What the predictions favor in an antibody Fv against the toxin HicA

An aspartate on a short loop between two strands is the landmark of this site on HicA, a toxin from Campylobacterales. No binding was measured, and every structure and outcome below came from a prediction model.

Target: MASKDKLLKRIQNNPKAVSFADLQKLLEYNGFVLDRVKGSHHTFYKGDITFTIPYRKPVKEIYVKIALKFIQGDNQ

Starting Fv: VH: EVQLQQSGPELVKPGASVKMSCKASGYTFTFWLIHWVKQKPGQGLEWIGFIRILDGITKYNEKFKGKATLTSDKSSSTAYMELSSLTSKDSAVYYCARAYSAIGGLAYWGQGTTLTVSS VL: DVLMTQTPLSLPVSLGDQASISCRSSQSVLDKNGNNYLEWYLQKPGQSPKLLIYKASNRLSGVPDRFSGSGSGTDFTLKISRVEAEDLGVYYCFQNLNWTGTFGGGTKLEIK

Modelled complex:
């Protein structure tokens, strides 16, 4: 299993315990780019999609789920 | 369902400005760009530009810089385009559109706003 | 700026014919990840454009399988295997690589 597949599985299995670094890595593996940071707010984009994730240890589950939705939705 | 509802037709005089609207529904408005497209009667499509709703960043086709200004209002889920210093060359149907996916594909179009510039 | 050239400008057909429409870009629309930012649209009289194909070859859900897109980089083709009356109208290609968009000039598919 490729390392990005292991990362995706780990995040899917435990979305309440996700570090910001791991979520950013997952987003980048899936073609998202960190555009800018304003305070704790990190703005990511991929083509026509844009959203913000606040930095936190761990990342709030709602933002993990938003990221997973766009990663998985693009493949469906 | 994703819908884009545009404002009604406009009849204006040369030299004036006009602001048309594109009201979005059925999705999270701030997550997506809104594109704008021009079509003169009997002619092809021209891409005007887009607005990134989240933060208001815009990109324009060079041909439309200084002519078109793209804005939005997040609270009403509405994108706007203002056209300034109107001439007869601005008479056209104007569309707003949203992509299908991150890689593009403008799947969702408004019905168009017809602008007629006449003296 | 990326120039998009469509040929032919007009394509007269009989119903049931195969149709082929070409789109050439002045610059590659292929990104570093292997995605072609090339789309095909059909516009029927009095209607908004409708997306048929995105990423050069991916049909949008609900588009009949008689439509197929192919090509990469700078040269792209839309094929319609058996033209039906509902397919008549103007076809546009569109590129959207690097935050700027360009439509081709259009190809009118019409009855002979």
């Amino acid at each position: 299993m490729a390392s990005k597949d292991k990362l995706l599985k780990r995040i899917q299995n435990n979305p309440k315990a996700v570090s910001f670094a791991d979520l950013q890595k997952l987003l980048e593996y899936n073609g998202f780019v960190l555009d800018r940071v304003k305070g704790s707010h990190h703005t990511f984009y991929k083509g026509d999609i844009t959203f913000t994730i606040p930095y936190r240890k761990p990342v709030k589950e709602i933002y993990v789920k938003i990221a997973l939705k766009f990663i998985q939705g693009d493949n469906q | 369902e994703v819908q884009l509802q545009q404002s009604g037709p406009e009849l204006v005089k040369p030299g004036a400005s006009v602001k048309m609207s594109c009201k979005a529904s059925g999705y999270t408005f701030t997550f997506w760009l809104i594109h704008w497209v021009k079509q003169k009667p009997g002619q092809g499509l021209e891409w005007i530009g887009f607005i990134r709703i989240l933060d208001g960043i815009t990109k324009y086709n060079e041909k439309f810089k200084g002519k078109a200004t793209l804005t939005s209002d997040k609270s009403s889920s509405t994108a706007y385009m203002e056209l300034s210093s109107l001439t007869s060359k601005d008479s056209a149907v104007y569309y707003c559109a949203r992509a299908y996916s991150a890689i593009g594909g403008l799947a969702y179009w408004g019905q168009g706003t017809t602008l007629t510039v006449s003296s | 700026d990326v120039l998009m050239t469509q040929t032919p400008l007009s394509l007269p057909v009989s119903l049931g014919d195969q149709a082929s429409i070409s789109c050439r870009s002045s610059q590659s629309v292929l990104d570093k990840n292997g995605n072609n930012y090339l789309e095909w649209y059909l516009q029927k009289p009095g209607q908004s454009p409708k997306l048929l194909i995105y990423k050069a070859s991916n049909r949008l859900s609900g588009v009949p399988d008689r439509f197929s897109g192919s090509g990469s980089g700078t040269d792209f083709t839309l094929k319609i295997s058996r033209v039906e009356a509902e397919d008549l109208g103007v076809y546009y290609c569109f590129q959207n690589l690097n935050w700027t968009g360009t439509f081709g000039g259009g190809t009118k598919l019409e009855i002979k």

Residues are numbered sequentially along each chain, and the antibody's are marked heavy or light. That aspartate, target D48, was held by heavy W32, L33, H35, A99 and A102. Heavy F31 lay against target F51, I66 and F70, while CDR-H2 faced target D35 and R36. Each mutant was built on the best design so far, the incumbent, and compared with it.

1. As a result of heavy F31Y + L54D, predicted affinity increased. In CDR-H1, heavy Y31 kept the backbone hydrogen bond to target T50 and the packing against F51 and F70, though not I66. In CDR-H2, heavy D54 gave up the leucine's contact with target F51 and formed a salt bridge with R36. That charge pairing is a plausible source of the gain, but neither mutation was tested alone. This mutant became the incumbent.

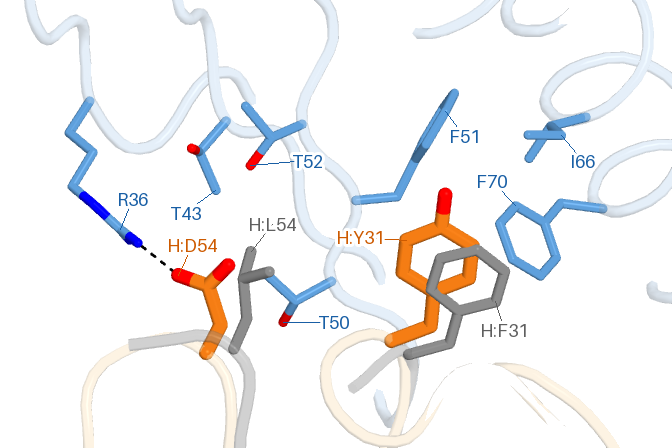
Heavy F31Y + L54D near target R36, T50, F51 and F70, with old side chains gray, new ones orange and target residues blue. Here and below, any dashes link polar atoms that lie close in one sampled model; some don't hold up in repeat predictions, and the text doesn't count them.

2. Owing to heavy Y31L + S101R, the modelled complex stayed about as stable as before. Heavy L31 covered target F51, I66 and F70, suggesting that a sizeable aliphatic group can stand in for the ring. Heavy R101, in CDR-H3, only grazed the target, and heavy D54 traded its salt bridge for a hydrogen bond to target T52. The incumbent stayed.

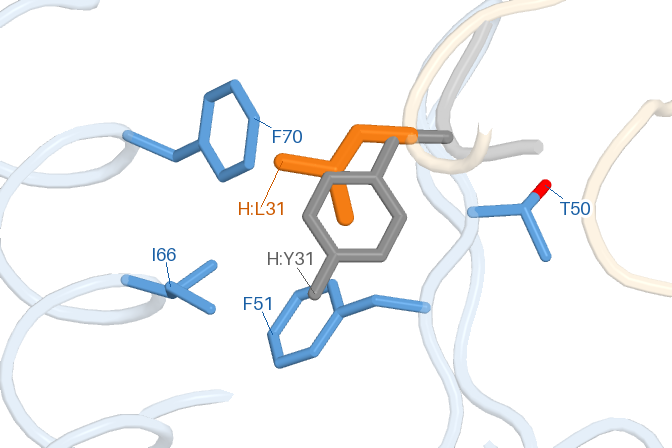
Heavy Y31L beside target T50, F51, I66 and F70.

3. After heavy Y100N + A102Y, the binder was predicted to bind far more loosely. Heavy position 100 was marginal with either residue. Heavy Y102 still touched target K46 and I49 but lost the alanine's backbone hydrogen bonds to D48 and D74. The ring probably left CDR-H3 too little room to sit close.

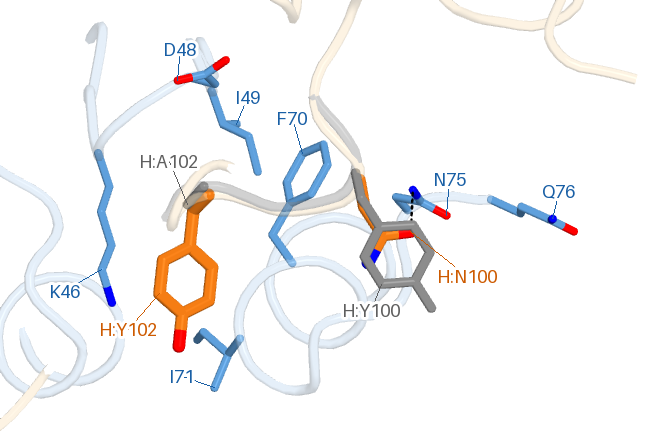
Heavy Y100N + A102Y near target K46, D48, I49 and N75.

4. As a result of heavy R52F + D55T, computed affinity fell sharply. Heavy R52 had formed a salt bridge with target D35, and heavy D55 one with R36. Both antibody charges were now gone, a plausible cause, but the model could not place this mutant reliably.

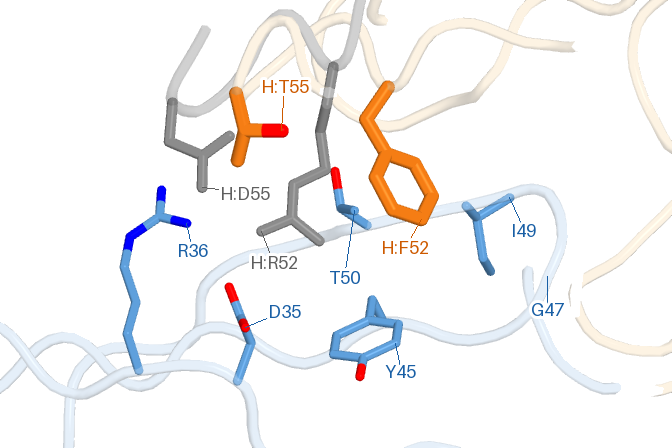
Heavy R52F + D55T with target D35, R36 and Y45.

5. Owing to heavy T28I + light W99R, the predicted complex strengthened. Heavy I28 brushed target I66, where the threonine had made no lasting contact. In CDR-L3, light R99 rested on target G47 instead of the tryptophan's partner, Y45. Heavy R52 lost its salt bridge to target D35, and heavy D55 moved away from that like charge. These small shifts did not clearly explain the gain. The mutant became the incumbent, with heavy R52, D54 and D55 gathered around target Y45 and heavy Y31 reaching I66.

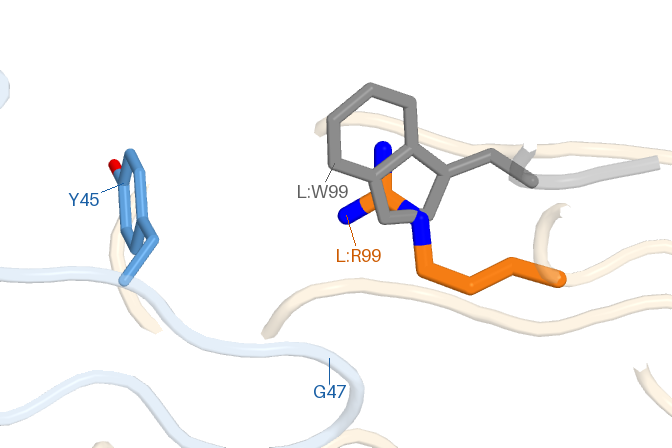
Light W99R beside target Y45 and G47.

6. After heavy Y31K + light R99S, the binder was expected to bind much more weakly. Heavy K31 kept the backbone bond to target T50 but lost the packing against F51, I66 and F70, a greasy surface ill suited to a charge. Heavy W32 also left target F70, and light S99 no longer held G47, so both mutations may have contributed.

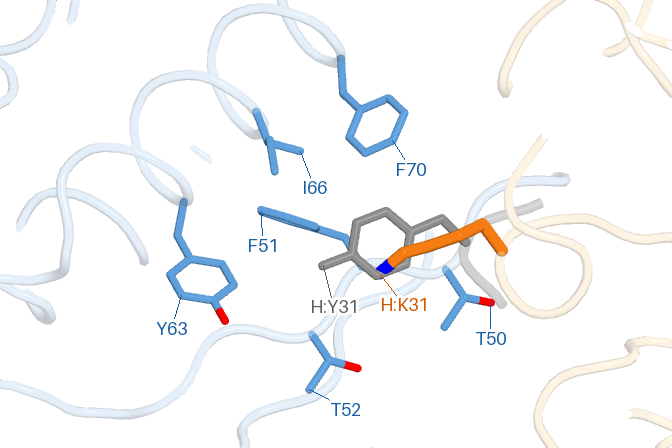
Heavy Y31K by target T50, F51, I66 and F70.

7. As a result of heavy Y31T + D55F, predicted affinity dropped steeply. No dependable pose emerged. Threonine is probably too short and polar to cover the tyrosine's patch, and phenylalanine cannot repeat the hydrogen bond from heavy D55 to target Y45.

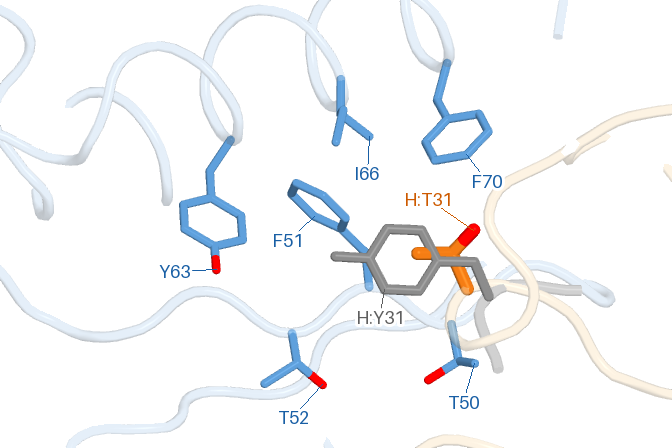
Heavy Y31T with target F51, I66 and F70.

8. Owing to heavy Y31V + I103L, the modelled complex weakened. Heavy V31 kept its backbone bond and reached target F70, but not F51 or I66, and heavy W32 slipped off F70. Heavy L103 picked up target K46, where the isoleucine had only skimmed D74. The patch seemed to need reach as well as hydrophobicity.

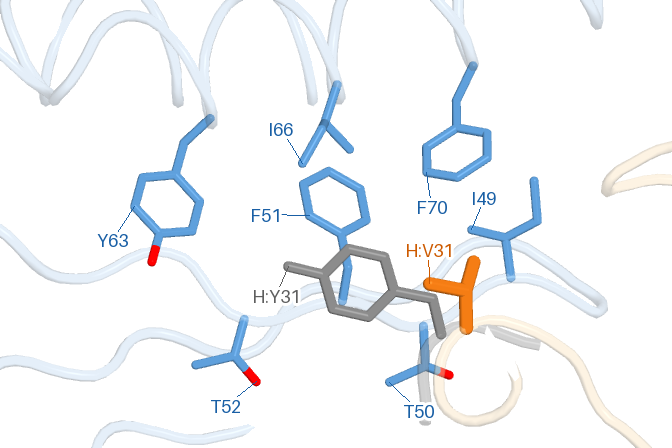
Heavy Y31V near target F51, I66 and F70.

9. After heavy A99L + S101N, the binder was predicted to bind more loosely. Heavy L99 met target D48 as the alanine had, and heavy N101 stayed peripheral. Elsewhere, heavy Y31 lost target I66 and light R99 lost G47. Extra bulk in CDR-H3 may have nudged the other loops.

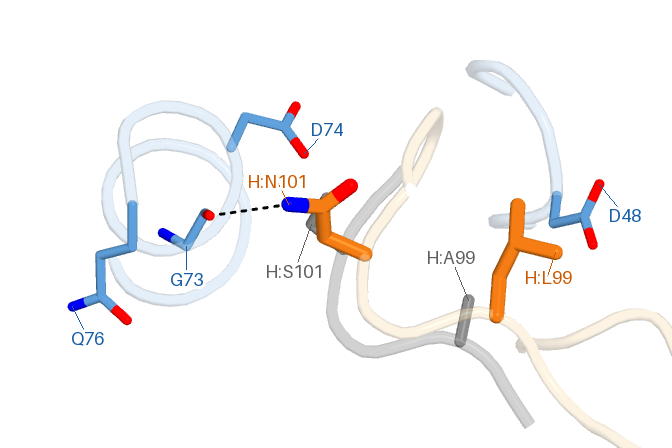
Heavy A99L + S101N near target D48, G73 and D74.

10. As a result of heavy R52Y + light Y54K, computed affinity decreased. Heavy Y52 left target Y45 for T50 and a hydrogen bond to the G47 backbone. Light K54, a framework position previously at the fringe, bonded to the backbone of target Q76. These new bonds apparently did not pay for the rest: heavy W32 came off target D48, and heavy D55 neared the like-charged D35.

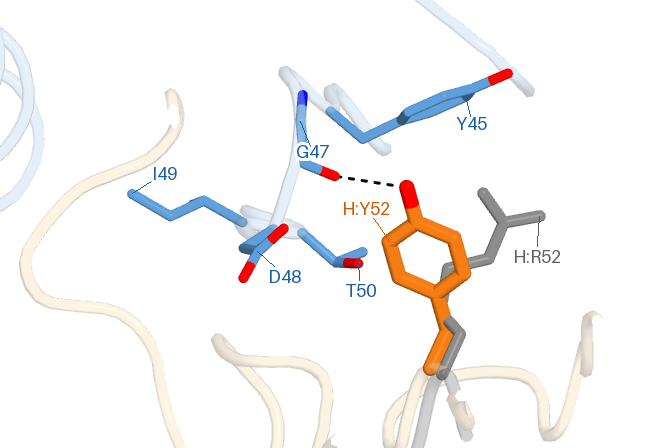
Heavy R52Y among target Y45, G47 and T50.

11. Owing to heavy R52L + D54E, the predicted complex weakened greatly. The pose shifted, with heavy L52 moving from target Y45 to T50. Heavy E54 bonded to target T52 in place of the aspartate's partners R36 and Y45, and heavy A102 lost its bond to target D74. Keeping the negative charge was not enough, at least without heavy R52.

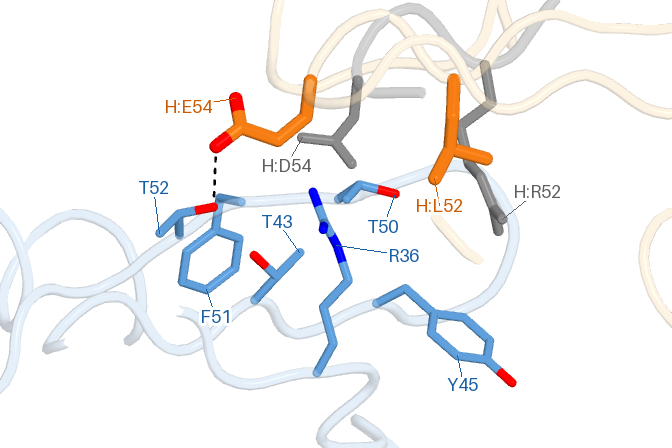
Heavy R52L + D54E with target R36, Y45, T50 and T52.

12. After heavy D55I + S101Y, the binder was expected to bind far more loosely. Heavy I55 leaned on target R36 instead of bonding to Y45, while heavy Y101 remained marginal. The pose moved, breaking the links from heavy D54 to target R36 and heavy A102 to target D74. Heavy R52 regained its salt bridge with target D35, without rescuing the mutant.

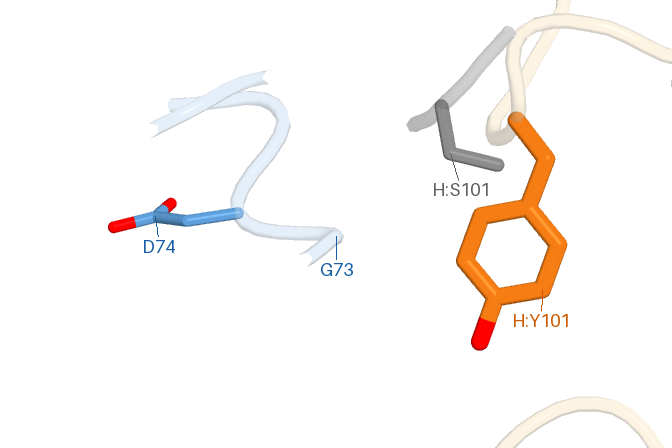
Heavy S101Y beside target G73 and D74.

13. As a result of heavy Y31P + Y100G, predicted affinity fell a long way. The model found no trustworthy arrangement. Proline removes the ring that covered the hydrophobic patch and constrains a backbone that had paired with target T50. Glycine may also have loosened CDR-H3, although heavy Y100 had scarcely met the target.

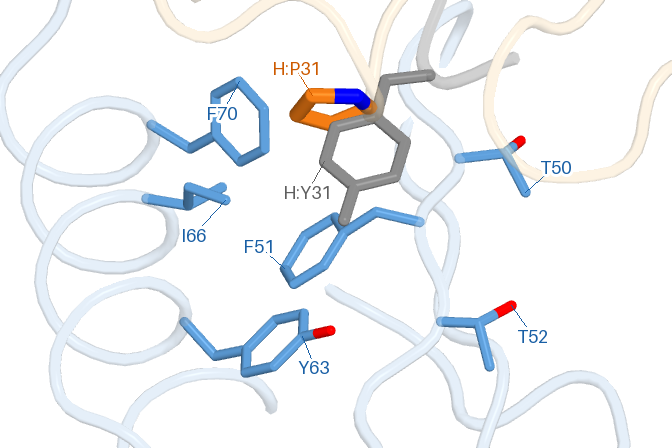
Heavy Y31P with target T50, F51, I66 and F70.

14. Owing to heavy I28L + S101Y, the computed complex weakened. Heavy Y101 settled against target G73, but heavy L28 lost the isoleucine's faint touch on target I66, and heavy Y31 let go of I66 too. That loss may have mattered, though the tyrosine at heavy 101 had also accompanied a decline in mutant 12.

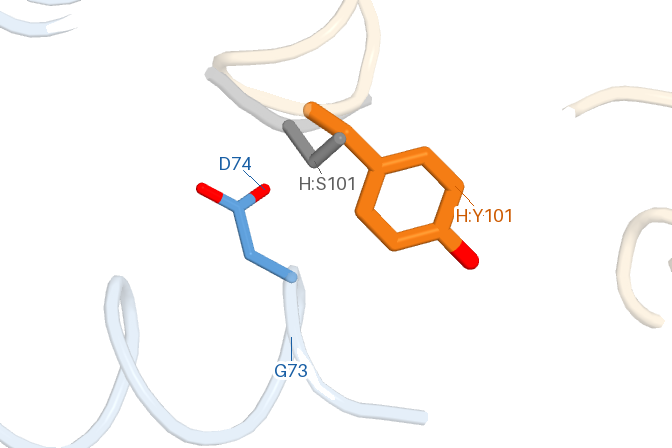
Heavy S101Y next to target G73 and D74.

15. After heavy D54L + D55M, the binder was predicted to bind less tightly. Heavy L54 kept only target T50, and heavy M55 lay against target D35. The salt bridge to target R36 and the hydrogen bonds to Y45 were gone, and new bonds from heavy R52 to target G47 and T50 did not appear to compensate. This polar face seemed to prefer the aspartates.

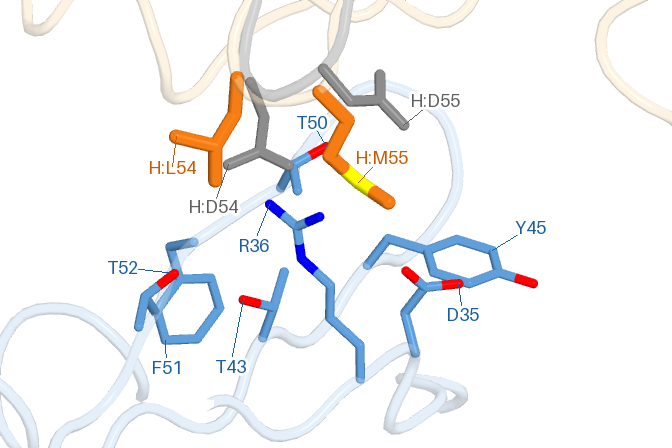
Heavy D54L + D55M near target D35, R36, Y45 and T50.

16. As a result of heavy D55I + I103N, modelled affinity decreased greatly. The Fv docked differently, carrying heavy I55 away from target Y45 to I71 and Q72, while heavy N103 lost even the isoleucine's slight contact with target D74. As in mutant 12, isoleucine at heavy 55 coincided with a displaced pose, though again it was not tested alone.

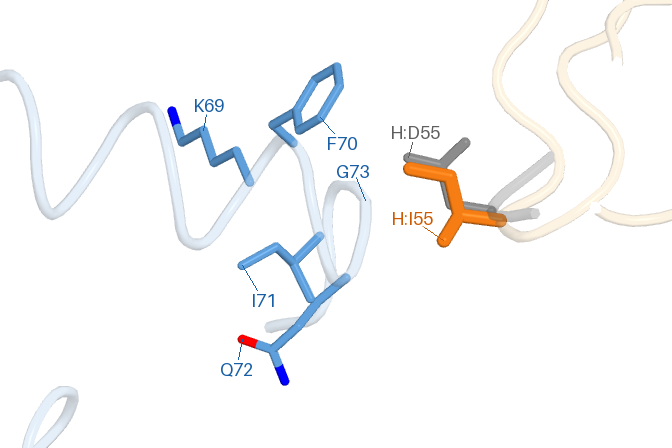
Heavy D55I near target F70, I71 and Q72, with the two designs superposed.

17. Owing to heavy S101D + light Y54W, the predicted complex held about as before. Heavy D101 hydrogen-bonded to target N75, which heavy W32 and Y100 now also reached. Heavy A102 lost its bond to target D74, and light W54 lost the tyrosine's glancing contacts. Gains and losses at this rim apparently cancelled, and the incumbent stayed.

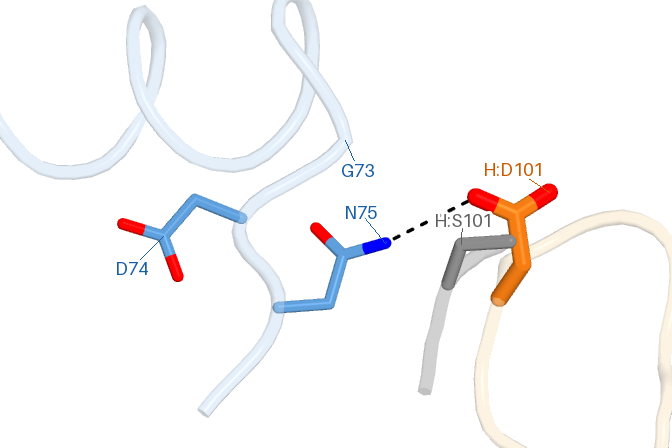
Heavy S101D beside target G73, D74 and N75.

18. After heavy D54R + Y100L, the binder was expected to bind much more loosely. Its placement was too uncertain to read contacts from. Arginine would put a positive charge where the aspartate had paired with target R36, so repulsion is a likely cause, although the loss of heavy Y100 may have contributed.

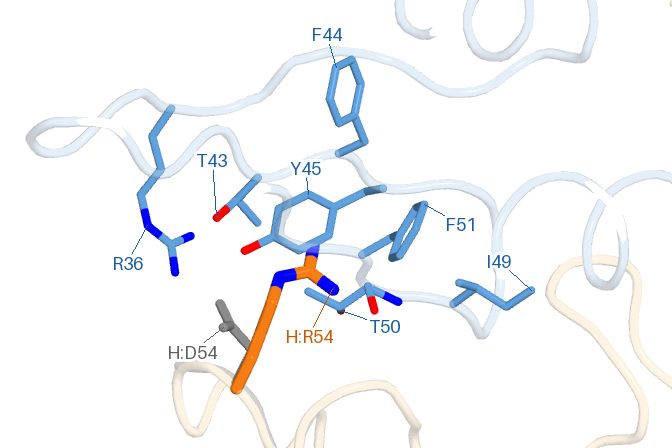
Heavy D54R with target R36, Y45 and T50, with the two designs superposed.

The best design was mutant 5, carrying heavy T28I + F31Y + L54D and light W99R. It was predicted to bind far better than the starting Fv, with a confidently modelled interface.

Final Fv: VH: EVQLQQSGPELVKPGASVKMSCKASGYIFTYWLIHWVKQKPGQGLEWIGFIRIDDGITKYNEKFKGKATLTSDKSSSTAYMELSSLTSKDSAVYYCARAYSAIGGLAYWGQGTTLTVSS VL: DVLMTQTPLSLPVSLGDQASISCRSSQSVLDKNGNNYLEWYLQKPGQSPKLLIYKASNRLSGVPDRFSGSGSGTDFTLKISRVEAEDLGVYYCFQNLNRTGTFGGGTKLEIK

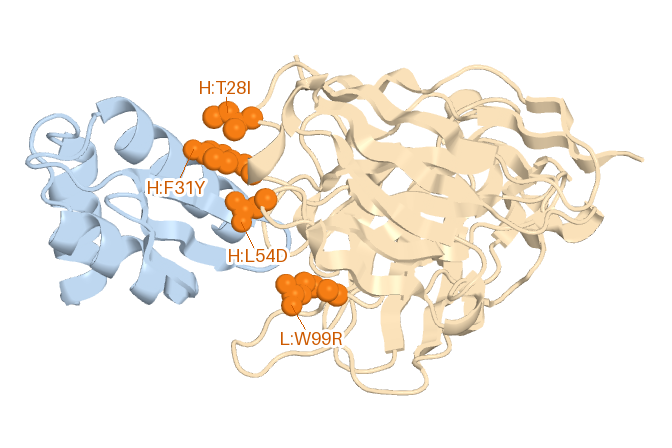
The final complex, with the target pale blue, the Fv pale orange and side chains that differ from the start as orange spheres.

The predictions favored a close grip on target D48, with heavy W32 and A99 against it, a hydrogen bond from heavy H35, and backbone bonds from heavy L33 and A102. Mutants that enlarged either alanine fared worse. The patch of target F51, I66 and F70 favored a large hydrophobic residue at heavy 31, tyrosine or perhaps leucine, with its backbone paired to target T50. The face around target R36 and Y45 favored aspartates at heavy 54 and 55, alongside heavy R52. At the edges, heavy I28 and light R99 helped as a pair, light K55 and N58 bonded to the backbone of target D74 and Q76, and heavy 101 tolerated either charge.

The predictions argued against short, charged or proline residues at heavy 31, bulk beside target D48, hydrophobic replacements for the charged CDR-H2 residues, and a positive charge facing target R36. Because every mutant carried two mutations, these preferences for individual positions remain inferences.